# Designing an antibody against a putative Se/S carrier protein

How does a binder cover a greasy patch that has charges along its edge? Nonpolar side chains gain from burial, but carboxylates give up water reluctantly. A mostly helical site on the putative Se/S carrier protein-like domain-containing protein from Bacteroidota sets the two side by side.

Target: MEQFNTIVLFGQLADLMEAETICLEKGYRYQIEPVPTWLTAGCGMCLALQNVECPGLEVELRKHAMQYRIESRR

Starting antibody Fv: VH: QVQLKQSGPGLVQPSQSLSITCTVSGFSLSKYVIHWVRQSPGKGLEWLGVIFLSGIAYYNTPFTSRLSINKDNSKSQVFFKMNSLQSNDTAIYYCARLVTLSSGSYDYWGQGTLVTVSA VL: DILLTQSPVILSVSPGERVSFSCRASQSIGNNLHWYQQRTNGSPRLLIKYASNLESGIPSRFSGSGSGTDFTLSINSVESEDIADYYCQQRMNDPPTFGAGTKLELK

Here is the predicted structure of the unmutated complex.
């Protein structure tokens, strides 16, 4: 029932899996979802989380030199 | 020590289902991702899918309609099920662990499960 | 899908010779190219990760090089236990894909 309005897109499945690990370690609530039909990415799955946690996740993603895109759920 | 042990070989009739259990030891499924790969004479090594730490599965596109991967972290088991097998699904099926994809990762593989789909 | 083309299909060599395996990607994959060894009746065994990083426990006679689209696995002095099939793999984009393999055999 929770709305996870931040969508994080990755080019690689490997990076999505690393991002999932970060969310678990940091205690961020998240879901793994198919990439929305109106978006495209190199990986067919994406990470959804709450807006308030996105800045913290981005710090961790940049530490690992990961490429990602942030989108809002429509 | 890290081990992945797969259920034994199988003979499957056409259009029936395949089930393989991968039992892991030496690590926790709450921390490590398991993926599935098969090897056949016709297509070689072929990635089938992965189960994320969250328990959500992601499948290679050709298998999306007939493949189901689940796990039980408390039992250290990953369950692979594929429906509607045909003769070209004859292959050795592997479960494998990826530790981390950014640094120092290990790949550990199960012993493989030979699956023969009768003609 | 990213296609990995391995060549040659079969390498026939004598013990002690240097041998090289080629893997070519259909588009740039940076250094996201990994090499596996598979002996008869065995499971794949990781040799090289990220193009050039030797996996722990793998003999130093194995080495990897390349980036972008062209990659090479080398054995600087082949030993009899190196008789196997060798596969390259990319995990840059999904799905992860493998080359068709190169068989190493002794003359």
């Amino acid at each position: 029932m929770e709305q996870f309005n931040t969508i994080v897109l990755f080019g690689q499945l490997a990076d999505l899996m690393e991002a999932e690990t970060i969310c678990l370690e940091k205690g961020y609530r998240y879901q793994i979802e198919p990439v929305p039909t109106w978006l495209t990415a190199g990986c067919g799955m994406c990470l959804a989380l709450q807006n308030v946690e996105c800045p913290g996740l981005e710090v961790e993603l940049r530490k690992h030199a990961m490429q990602y895109r942030i989108e809002s759920r429509r | 020590q890290v081990q992945l042990k797969q259920s034994g070989p199988g003979l499957v009739q056409p259009s029936q289902s395949l089930s393989i259990t991968c039992t892991v030891s030496g690590f926790s499924l709450s921390k490590y991702v398991i993926h599935w790969v098969r090897q056949s004479p016709g297509k070689g090594l072929e990635w089938l899918g992965v189960i994320f730490l969250s328990g959500i599965a992601y499948y290679n596109t050709p298998f999306t309609s007939r493949l189901s991967i689940n796990k039980d972290n408390s039992k250290s088991q990953v369950f692979f099920k594929m429906n509607s097998l045909q003769s070209n699904d004859t292959a050795i099926y592997y479960c494998a662990r990826l530790v981390t994809l950014s640094s120092g990762s290990y790949d550990y593989w199960g012993q493989g499960t030979l699956v023969t789909v009768s003609a | 899908d990213i296609l990995l083309t391995q060549s040659p299909v079969i390498l026939s060599v004598s013990p002690g010779e240097r041998v090289s395996f080629s893997c070519r990607a259909s588009q740039s994959i940076g250094n996201n190219l990994h090499w596996y060894q598979q002996r008869t009746n065995g499971s794949p065994r990781l040799l090289i990760k990220y193009a050039s990083n030797l996996e722990s426990g793998i003999p130093s006679r194995f080495s990897g090089s390349g980036s972008g689209t062209d990659f090479t696995l080398s054995i600087n002095s082949v030993e009899s236990e190196d008789i196997a099939d060798y596969y390259c793999q990319q995990r840059m984009n999904d799905p992860p894909t493998f080359g068709a393999g190169t068989k190493l055999e002794l003359k």

All structures and binding outcomes here are computed estimates, and none has been measured. Antibody residues carry HC (heavy chain) or LC (light chain), unprefixed residues are the target's, and numbering is sequential along each chain. The starting Fv is the first lead, and each variant is built on and compared with the current lead.

1. With LC Arg91→Gln and LC Met92→Gly in CDR-L3, predicted affinity is higher. LC Gly92 gives up packing against Gln12, LC Gln91 grazes Gln12, Leu13 and Ala14, and HC Val50 gains Met17. Trimming the loop may let the heavy chain settle closer. This becomes the current lead.

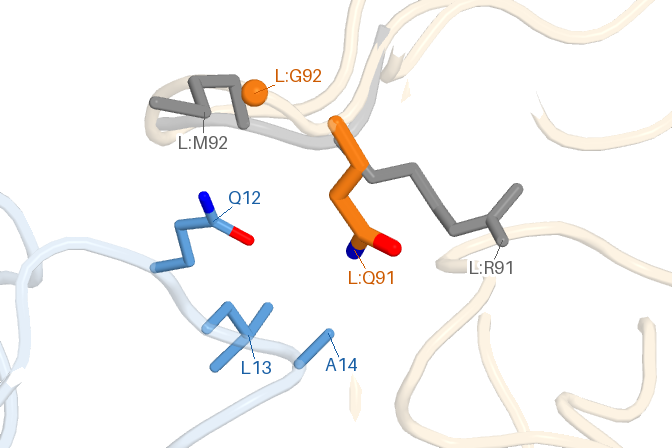
LC Arg91→Gln and LC Met92→Gly near Gln12, Leu13 and Ala14, with old side chains gray, new ones orange and target residues blue. Here and below, any dashes link polar atoms that lie close in one sampled model; some don't hold up in repeat predictions, and the text doesn't count them.

2. HC Gly104→Asn in CDR-H3 and LC Asp94→Asn in CDR-L3 weaken the modelled interaction. HC Asn104 rests against Ala14, which glycine only brushed, while LC Asn94 shifts from Cys43 to Leu13. These contacts do not explain the loss.

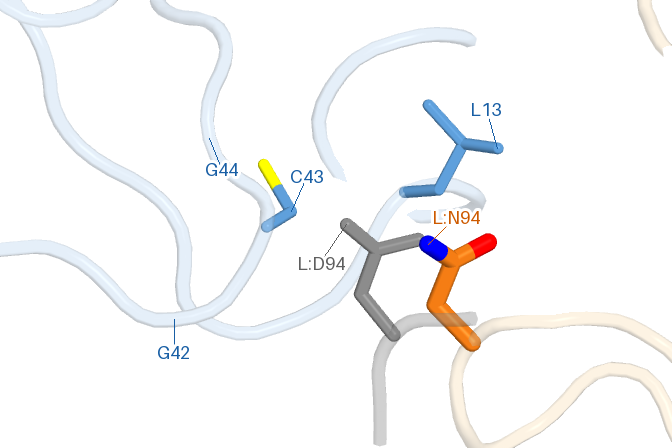
LC Asp94→Asn beside Leu13, Cys43 and Gly44.

3. The variant with HC Phe52→Trp and LC Asp94→Gln is predicted to bind far worse. No reliable binding arrangement emerges. In the lead, HC Phe52 of CDR-H2 nestles among Leu13, Leu16, Met17, Glu20, Ile32 and Met45, where a larger ring may not fit.

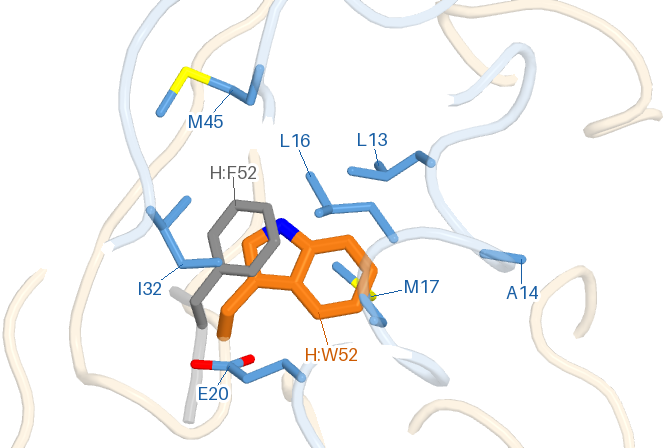
HC Phe52→Trp, overlaid on the lead's pose, among Leu13, Leu16, Met17 and Ile32.

4. HC Thr100→Val and HC Leu101→Arg, both in CDR-H3, raise predicted affinity. Where leucine simply lay against Glu18, arginine forms a salt bridge and a backbone hydrogen bond. HC Val100 only skims Glu18, so charge pairing is the likelier cause. Both mutations are kept.

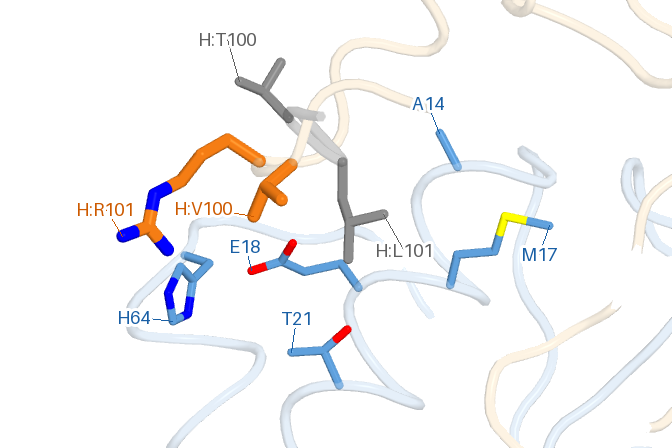
HC Leu101→Arg and HC Thr100→Val near Met17, Glu18 and Thr21.

5. Combining HC Ser54→Asp, HC Arg101→Leu, HC Gly104→Lys and LC Gln91→Gly makes the modelled interaction much weaker. The antibody cannot be placed with confidence. Leucine cannot keep the Glu18 salt bridge, and Glu20 may repel an aspartate replacing its hydrogen-bond partner in CDR-H2.

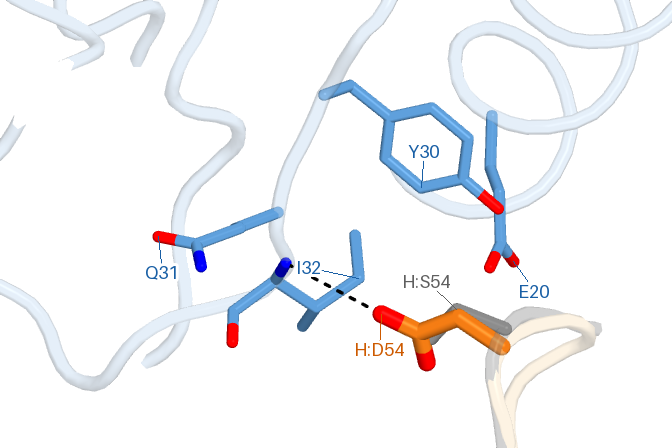
HC Ser54→Asp beside Glu20, Tyr30 and Ile32.

6. With HC Val50→Trp, HC Ser103→Trp, HC Gly104→Lys and LC Gln91→Phe, predicted affinity is far lower. HC Trp50 in CDR-H2 reaches Leu13 and LC Phe91 reaches Met17, but HC Trp47 and HC Phe52 lose Leu13, and HC His35 loses Met17. The new rings seem to crowd out existing packing. Neither new CDR-H3 side chain holds a contact.

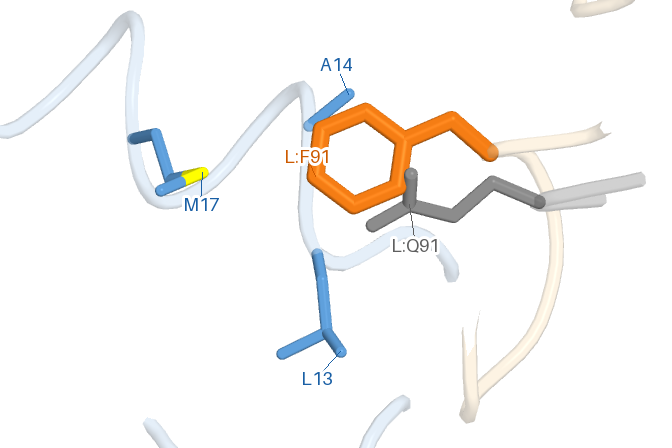
LC Gln91→Phe with Leu13, Ala14 and Met17.

7. Together, HC Ser30→Thr, HC Val33→Gly, HC Ile56→Thr and HC Gly104→Lys make the modelled interaction much stronger. HC Lys104 now lies along Ala14 and forms salt bridges with Asp15 and Glu18. In CDR-H1, HC Gly33 largely releases Met17, which HC Val100 picks up. HC Thr30 still grazes Leu24, and HC Thr56 keeps Ile32. The salt bridges probably help, though variant 6 suggests that lysine needs suitable surroundings to form them. All four mutations enter the current lead.

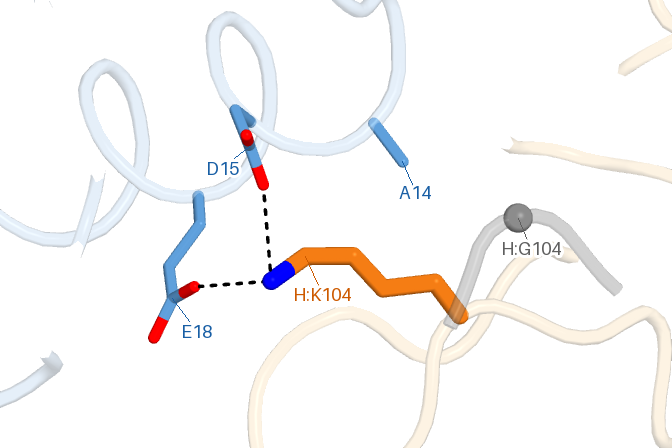
HC Gly104→Lys with Ala14, Asp15 and Glu18.

8. The reversions HC Thr30→Ser, HC Thr56→Ile, HC Arg101→Leu and HC Lys104→Gly sharply lower predicted affinity. In the lead, HC Arg101 pairs with Glu18 and Glu25 and hydrogen-bonds to His64. Those bonds vanish along with the lysine's salt bridges, and the unpartnered acids plausibly account for the drop.

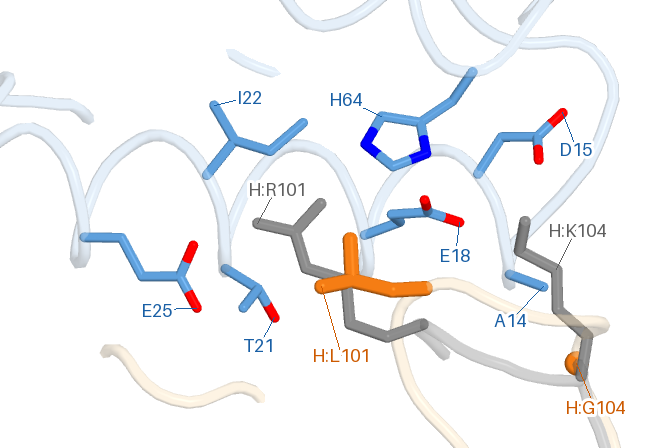
HC Arg101→Leu and HC Lys104→Gly near Asp15, Glu18, Glu25 and His64.

9. HC Gly33→Phe with HC Arg101→Trp leaves predicted affinity about the same. Tryptophan lies against Glu18, Ile22, His64 and Met66 and hydrogen-bonds to Thr21, while phenylalanine covers Met17 and Thr21. Broader packing may offset the arginine's lost salt bridges. The lead stays.

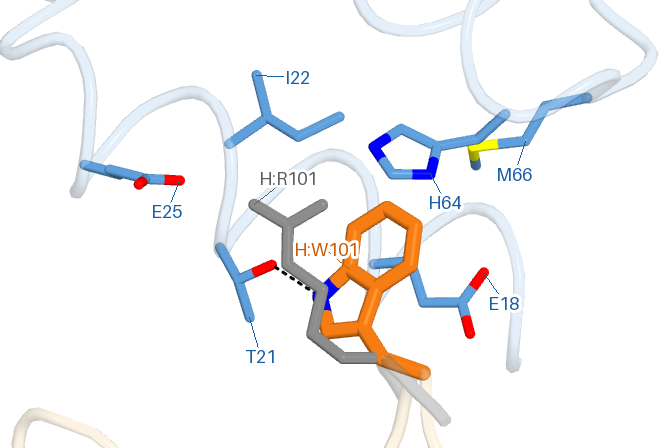
HC Arg101→Trp among Glu18, Thr21, Ile22, His64 and Met66.

10. A variant carrying HC Thr56→Ile and LC Asp94→Leu is predicted to bind much worse. Leucine still touches Leu13 and Cys43 but loses the aspartate's hydrogen bond to the Leu13 backbone. In CDR-H2, HC Ile56 loosens from Ile32, and HC Val50 and HC Tyr58 lose Leu13, suggesting a disturbed hydrophobic centre.

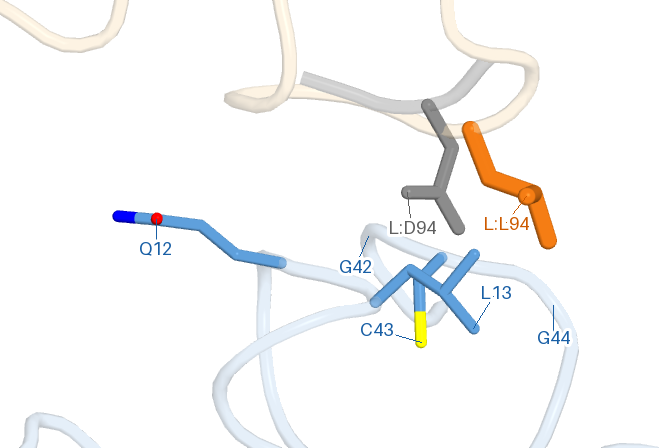
LC Asp94→Leu beside Gln12, Leu13 and Cys43.

11. After HC Val100→Thr and HC Lys104→Gly, the modelled interaction gets weaker. Threonine lets go of Met17, and glycine cannot bridge to Asp15 or Glu18. The original pair evidently contributes even with HC Arg101 present, although their shares cannot be separated.

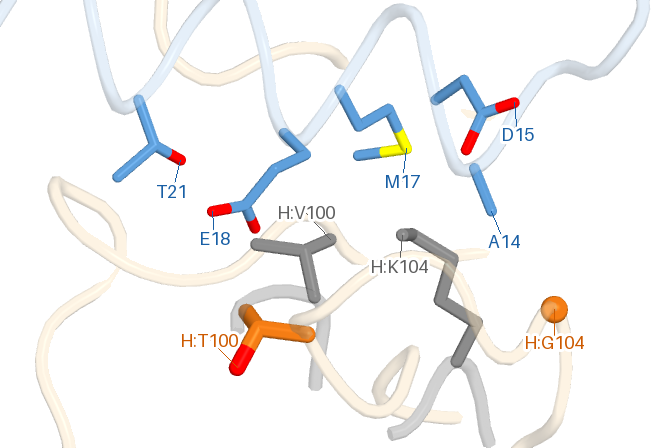
HC Lys104→Gly and HC Val100→Thr near Asp15, Met17 and Glu18.

12. HC Leu53→Lys, HC Tyr58→Ser, LC Asn32→Leu and LC Gln91→Arg give lower predicted affinity. HC Lys53 keeps leucine's CDR-H2 contacts and adds a hydrogen bond to Thr21, while LC Leu32 in CDR-L1 sits clear of the target. Serine lacks tyrosine's reach to Leu13 and the Gly44 backbone, a likely cost.

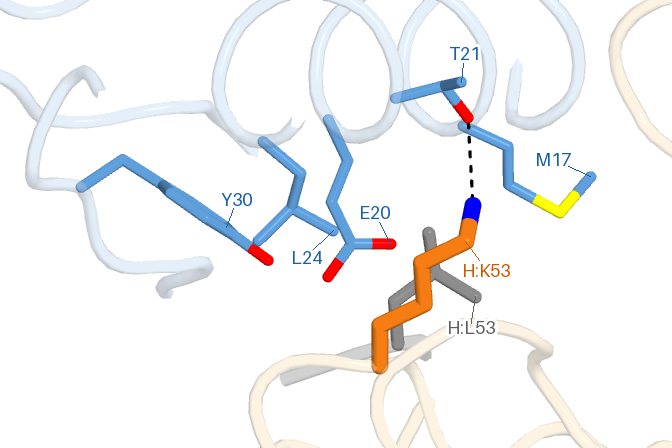
HC Leu53→Lys beside Glu20, Thr21 and Leu24.

13. With HC Gly33→Tyr and HC Thr56→Ile, predicted binding is essentially unchanged. Tyrosine hydrogen-bonds to Glu20 and the Met17 backbone, and isoleucine keeps Ile32. However, HC Val50 loses Met17 and HC Arg101 loses its Glu18 salt bridge, so gains and losses may cancel. Neither mutation is kept.

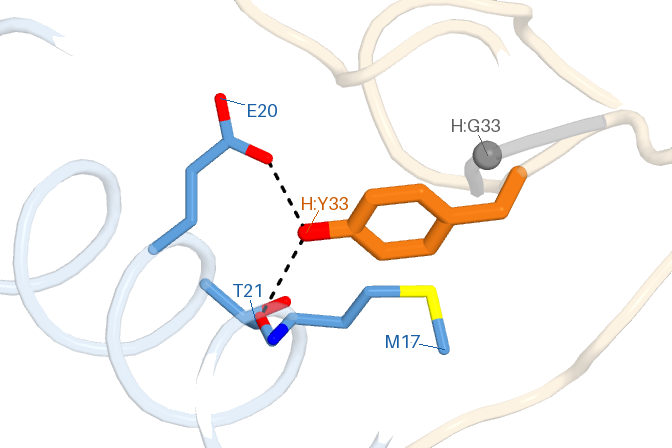
HC Gly33→Tyr with Met17, Glu20 and Thr21.

14. HC Leu53→Ile and LC Asp94→Ser hold the modelled interaction roughly level, and the lead stands. Isoleucine preserves the packing against Glu20 and Leu24 and the backbone hydrogen bond to Glu20. Serine retains Cys43 but drops the bond to Leu13, which therefore appears dispensable here.

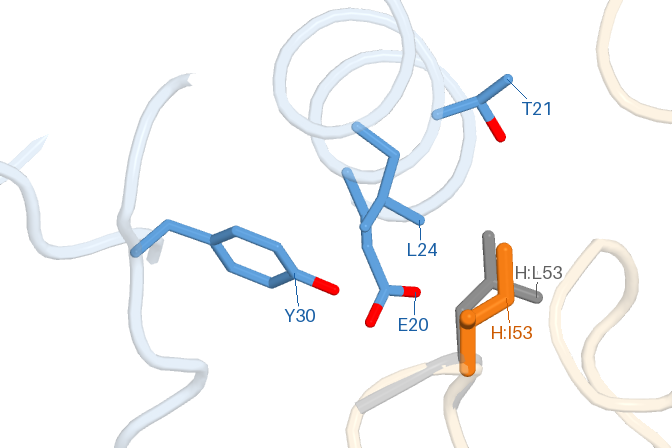
HC Leu53→Ile near Glu20, Leu24 and Tyr30.

15. For HC Val50→Gly plus HC Leu98→Glu, predicted affinity falls steeply. The model finds no dependable complex. In the lead, these side chains together cover Leu13, Ala14 and Met17. Glycine probably leaves a cavity, while glutamate would push a CDR-H3 charge into nonpolar surroundings.

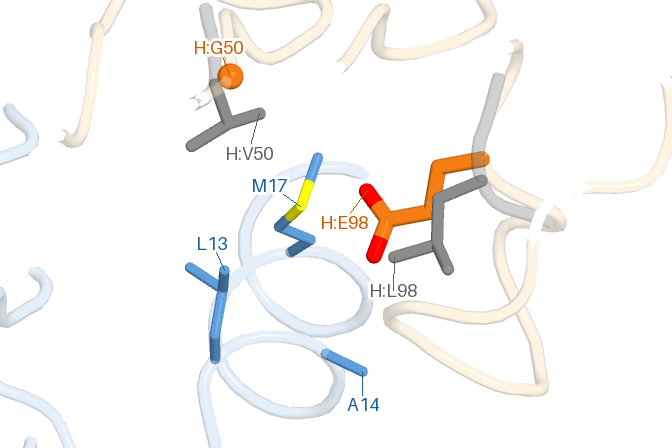
HC Leu98→Glu and HC Val50→Gly, overlaid on the lead's pose, with Leu13, Ala14 and Met17.

16. Pairing HC Thr30→Ile with HC Phe52→Tyr yields a variant predicted to bind far worse. HC Ile30 remains at the fringe by Leu24. Tyrosine loses Leu13, and HC Val50 loses both Leu13 and Met17, suggesting that even one added hydroxyl upsets this snug region.

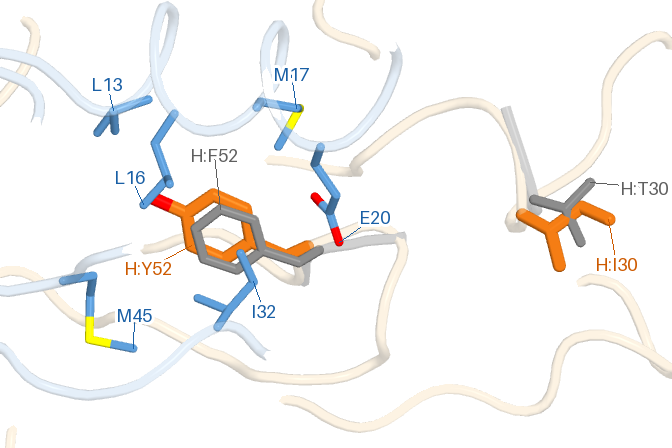
HC Phe52→Tyr and HC Thr30→Ile, shown with Leu13, Leu16, Met17 and Ile32.

17. With HC Tyr58→Trp, HC Val100→Leu, HC Arg101→Gly and HC Lys104→Leu, the modelled interaction weakens. Tryptophan spreads over Leu13, Cys43, Gly44 and Met45 without tyrosine's hydrogen bond. HC Leu104 reaches Leu13, but HC Leu100 disengages and the CDR-H3 salt bridges disappear. The extra nonpolar contact apparently cannot compensate.

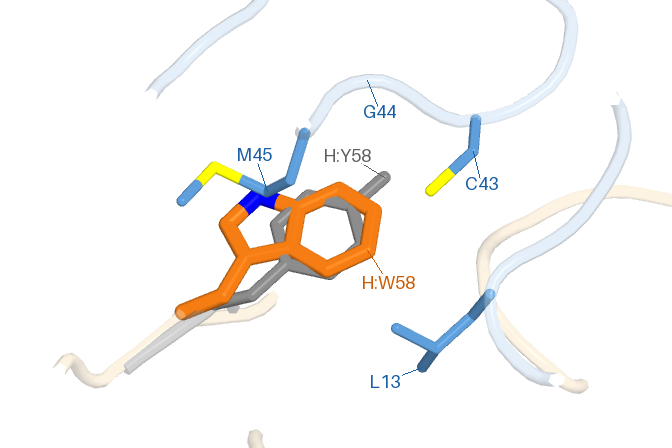
HC Tyr58→Trp among Leu13, Cys43, Gly44 and Met45.

18. HC Phe52→Tyr, HC Leu53→Arg, LC Asn32→Arg and LC Asp94→Arg send predicted affinity far lower. With no trustworthy structure, the cause is uncertain. The tyrosine is again suspect, as is a bulky charge where LC Asp94 met Leu13 and Cys43.

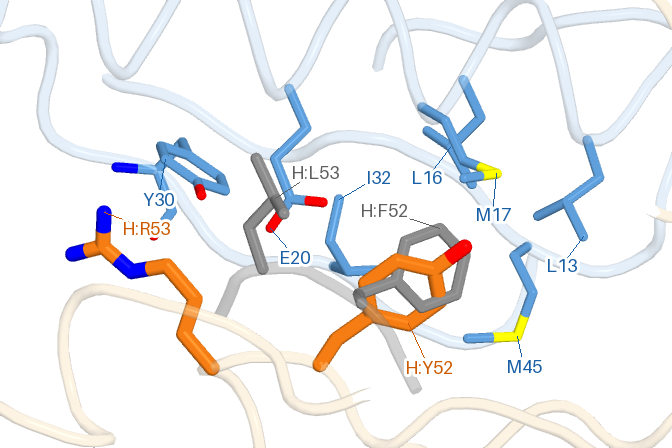
HC Phe52→Tyr and HC Leu53→Arg near Leu13, Met17, Glu20 and Tyr30.

The best design overall is variant 7, which has a confidently modelled interface and is predicted to bind far better than the start. It carries HC Ser30→Thr, HC Val33→Gly, HC Ile56→Thr, HC Thr100→Val, HC Leu101→Arg, HC Gly104→Lys, LC Arg91→Gln and LC Met92→Gly.

Final Fv: VH: QVQLKQSGPGLVQPSQSLSITCTVSGFSLTKYGIHWVRQSPGKGLEWLGVIFLSGTAYYNTPFTSRLSINKDNSKSQVFFKMNSLQSNDTAIYYCARLVVRSSKSYDYWGQGTLVTVSA VL: DILLTQSPVILSVSPGERVSFSCRASQSIGNNLHWYQQRTNGSPRLLIKYASNLESGIPSRFSGSGSGTDFTLSINSVESEDIADYYCQQQGNDPPTFGAGTKLELK

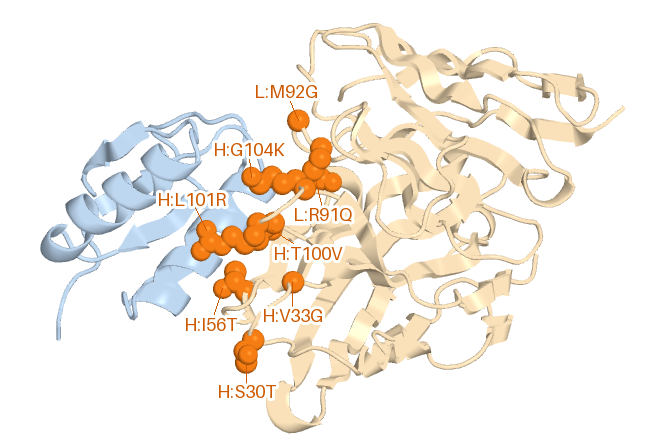
The final complex, with the target pale blue, the antibody pale orange and side chains that differ from the start as orange spheres.

What does this target want? Mutations always came in groups, so preferences at single positions are inferences. The predictions favor a closely fitted nonpolar cover over Leu13, Ala14 and Met17, built from HC Phe52, HC Val50, HC Leu98 and HC Val100 and supported by HC His35 and HC Trp47. Around it, HC Tyr58 offers both a ring and a hydrogen bond to Gly44, and the CDR-H2 backbone holds Glu20.

Along the acidic edge, they favor long, positive side chains: HC Lys104 for Asp15 and Glu18, and HC Arg101 for Glu18 and Glu25. There is some latitude, since variants with aromatics at HC 33, tryptophan at HC 101, isoleucine at HC 53 or serine at LC 94 hold level. The predictions argue against enlarging HC Phe52, crowding, hollowing or charging the hydrophobic centre, placing bulky residues at LC 94, and stripping both positive side chains from CDR-H3.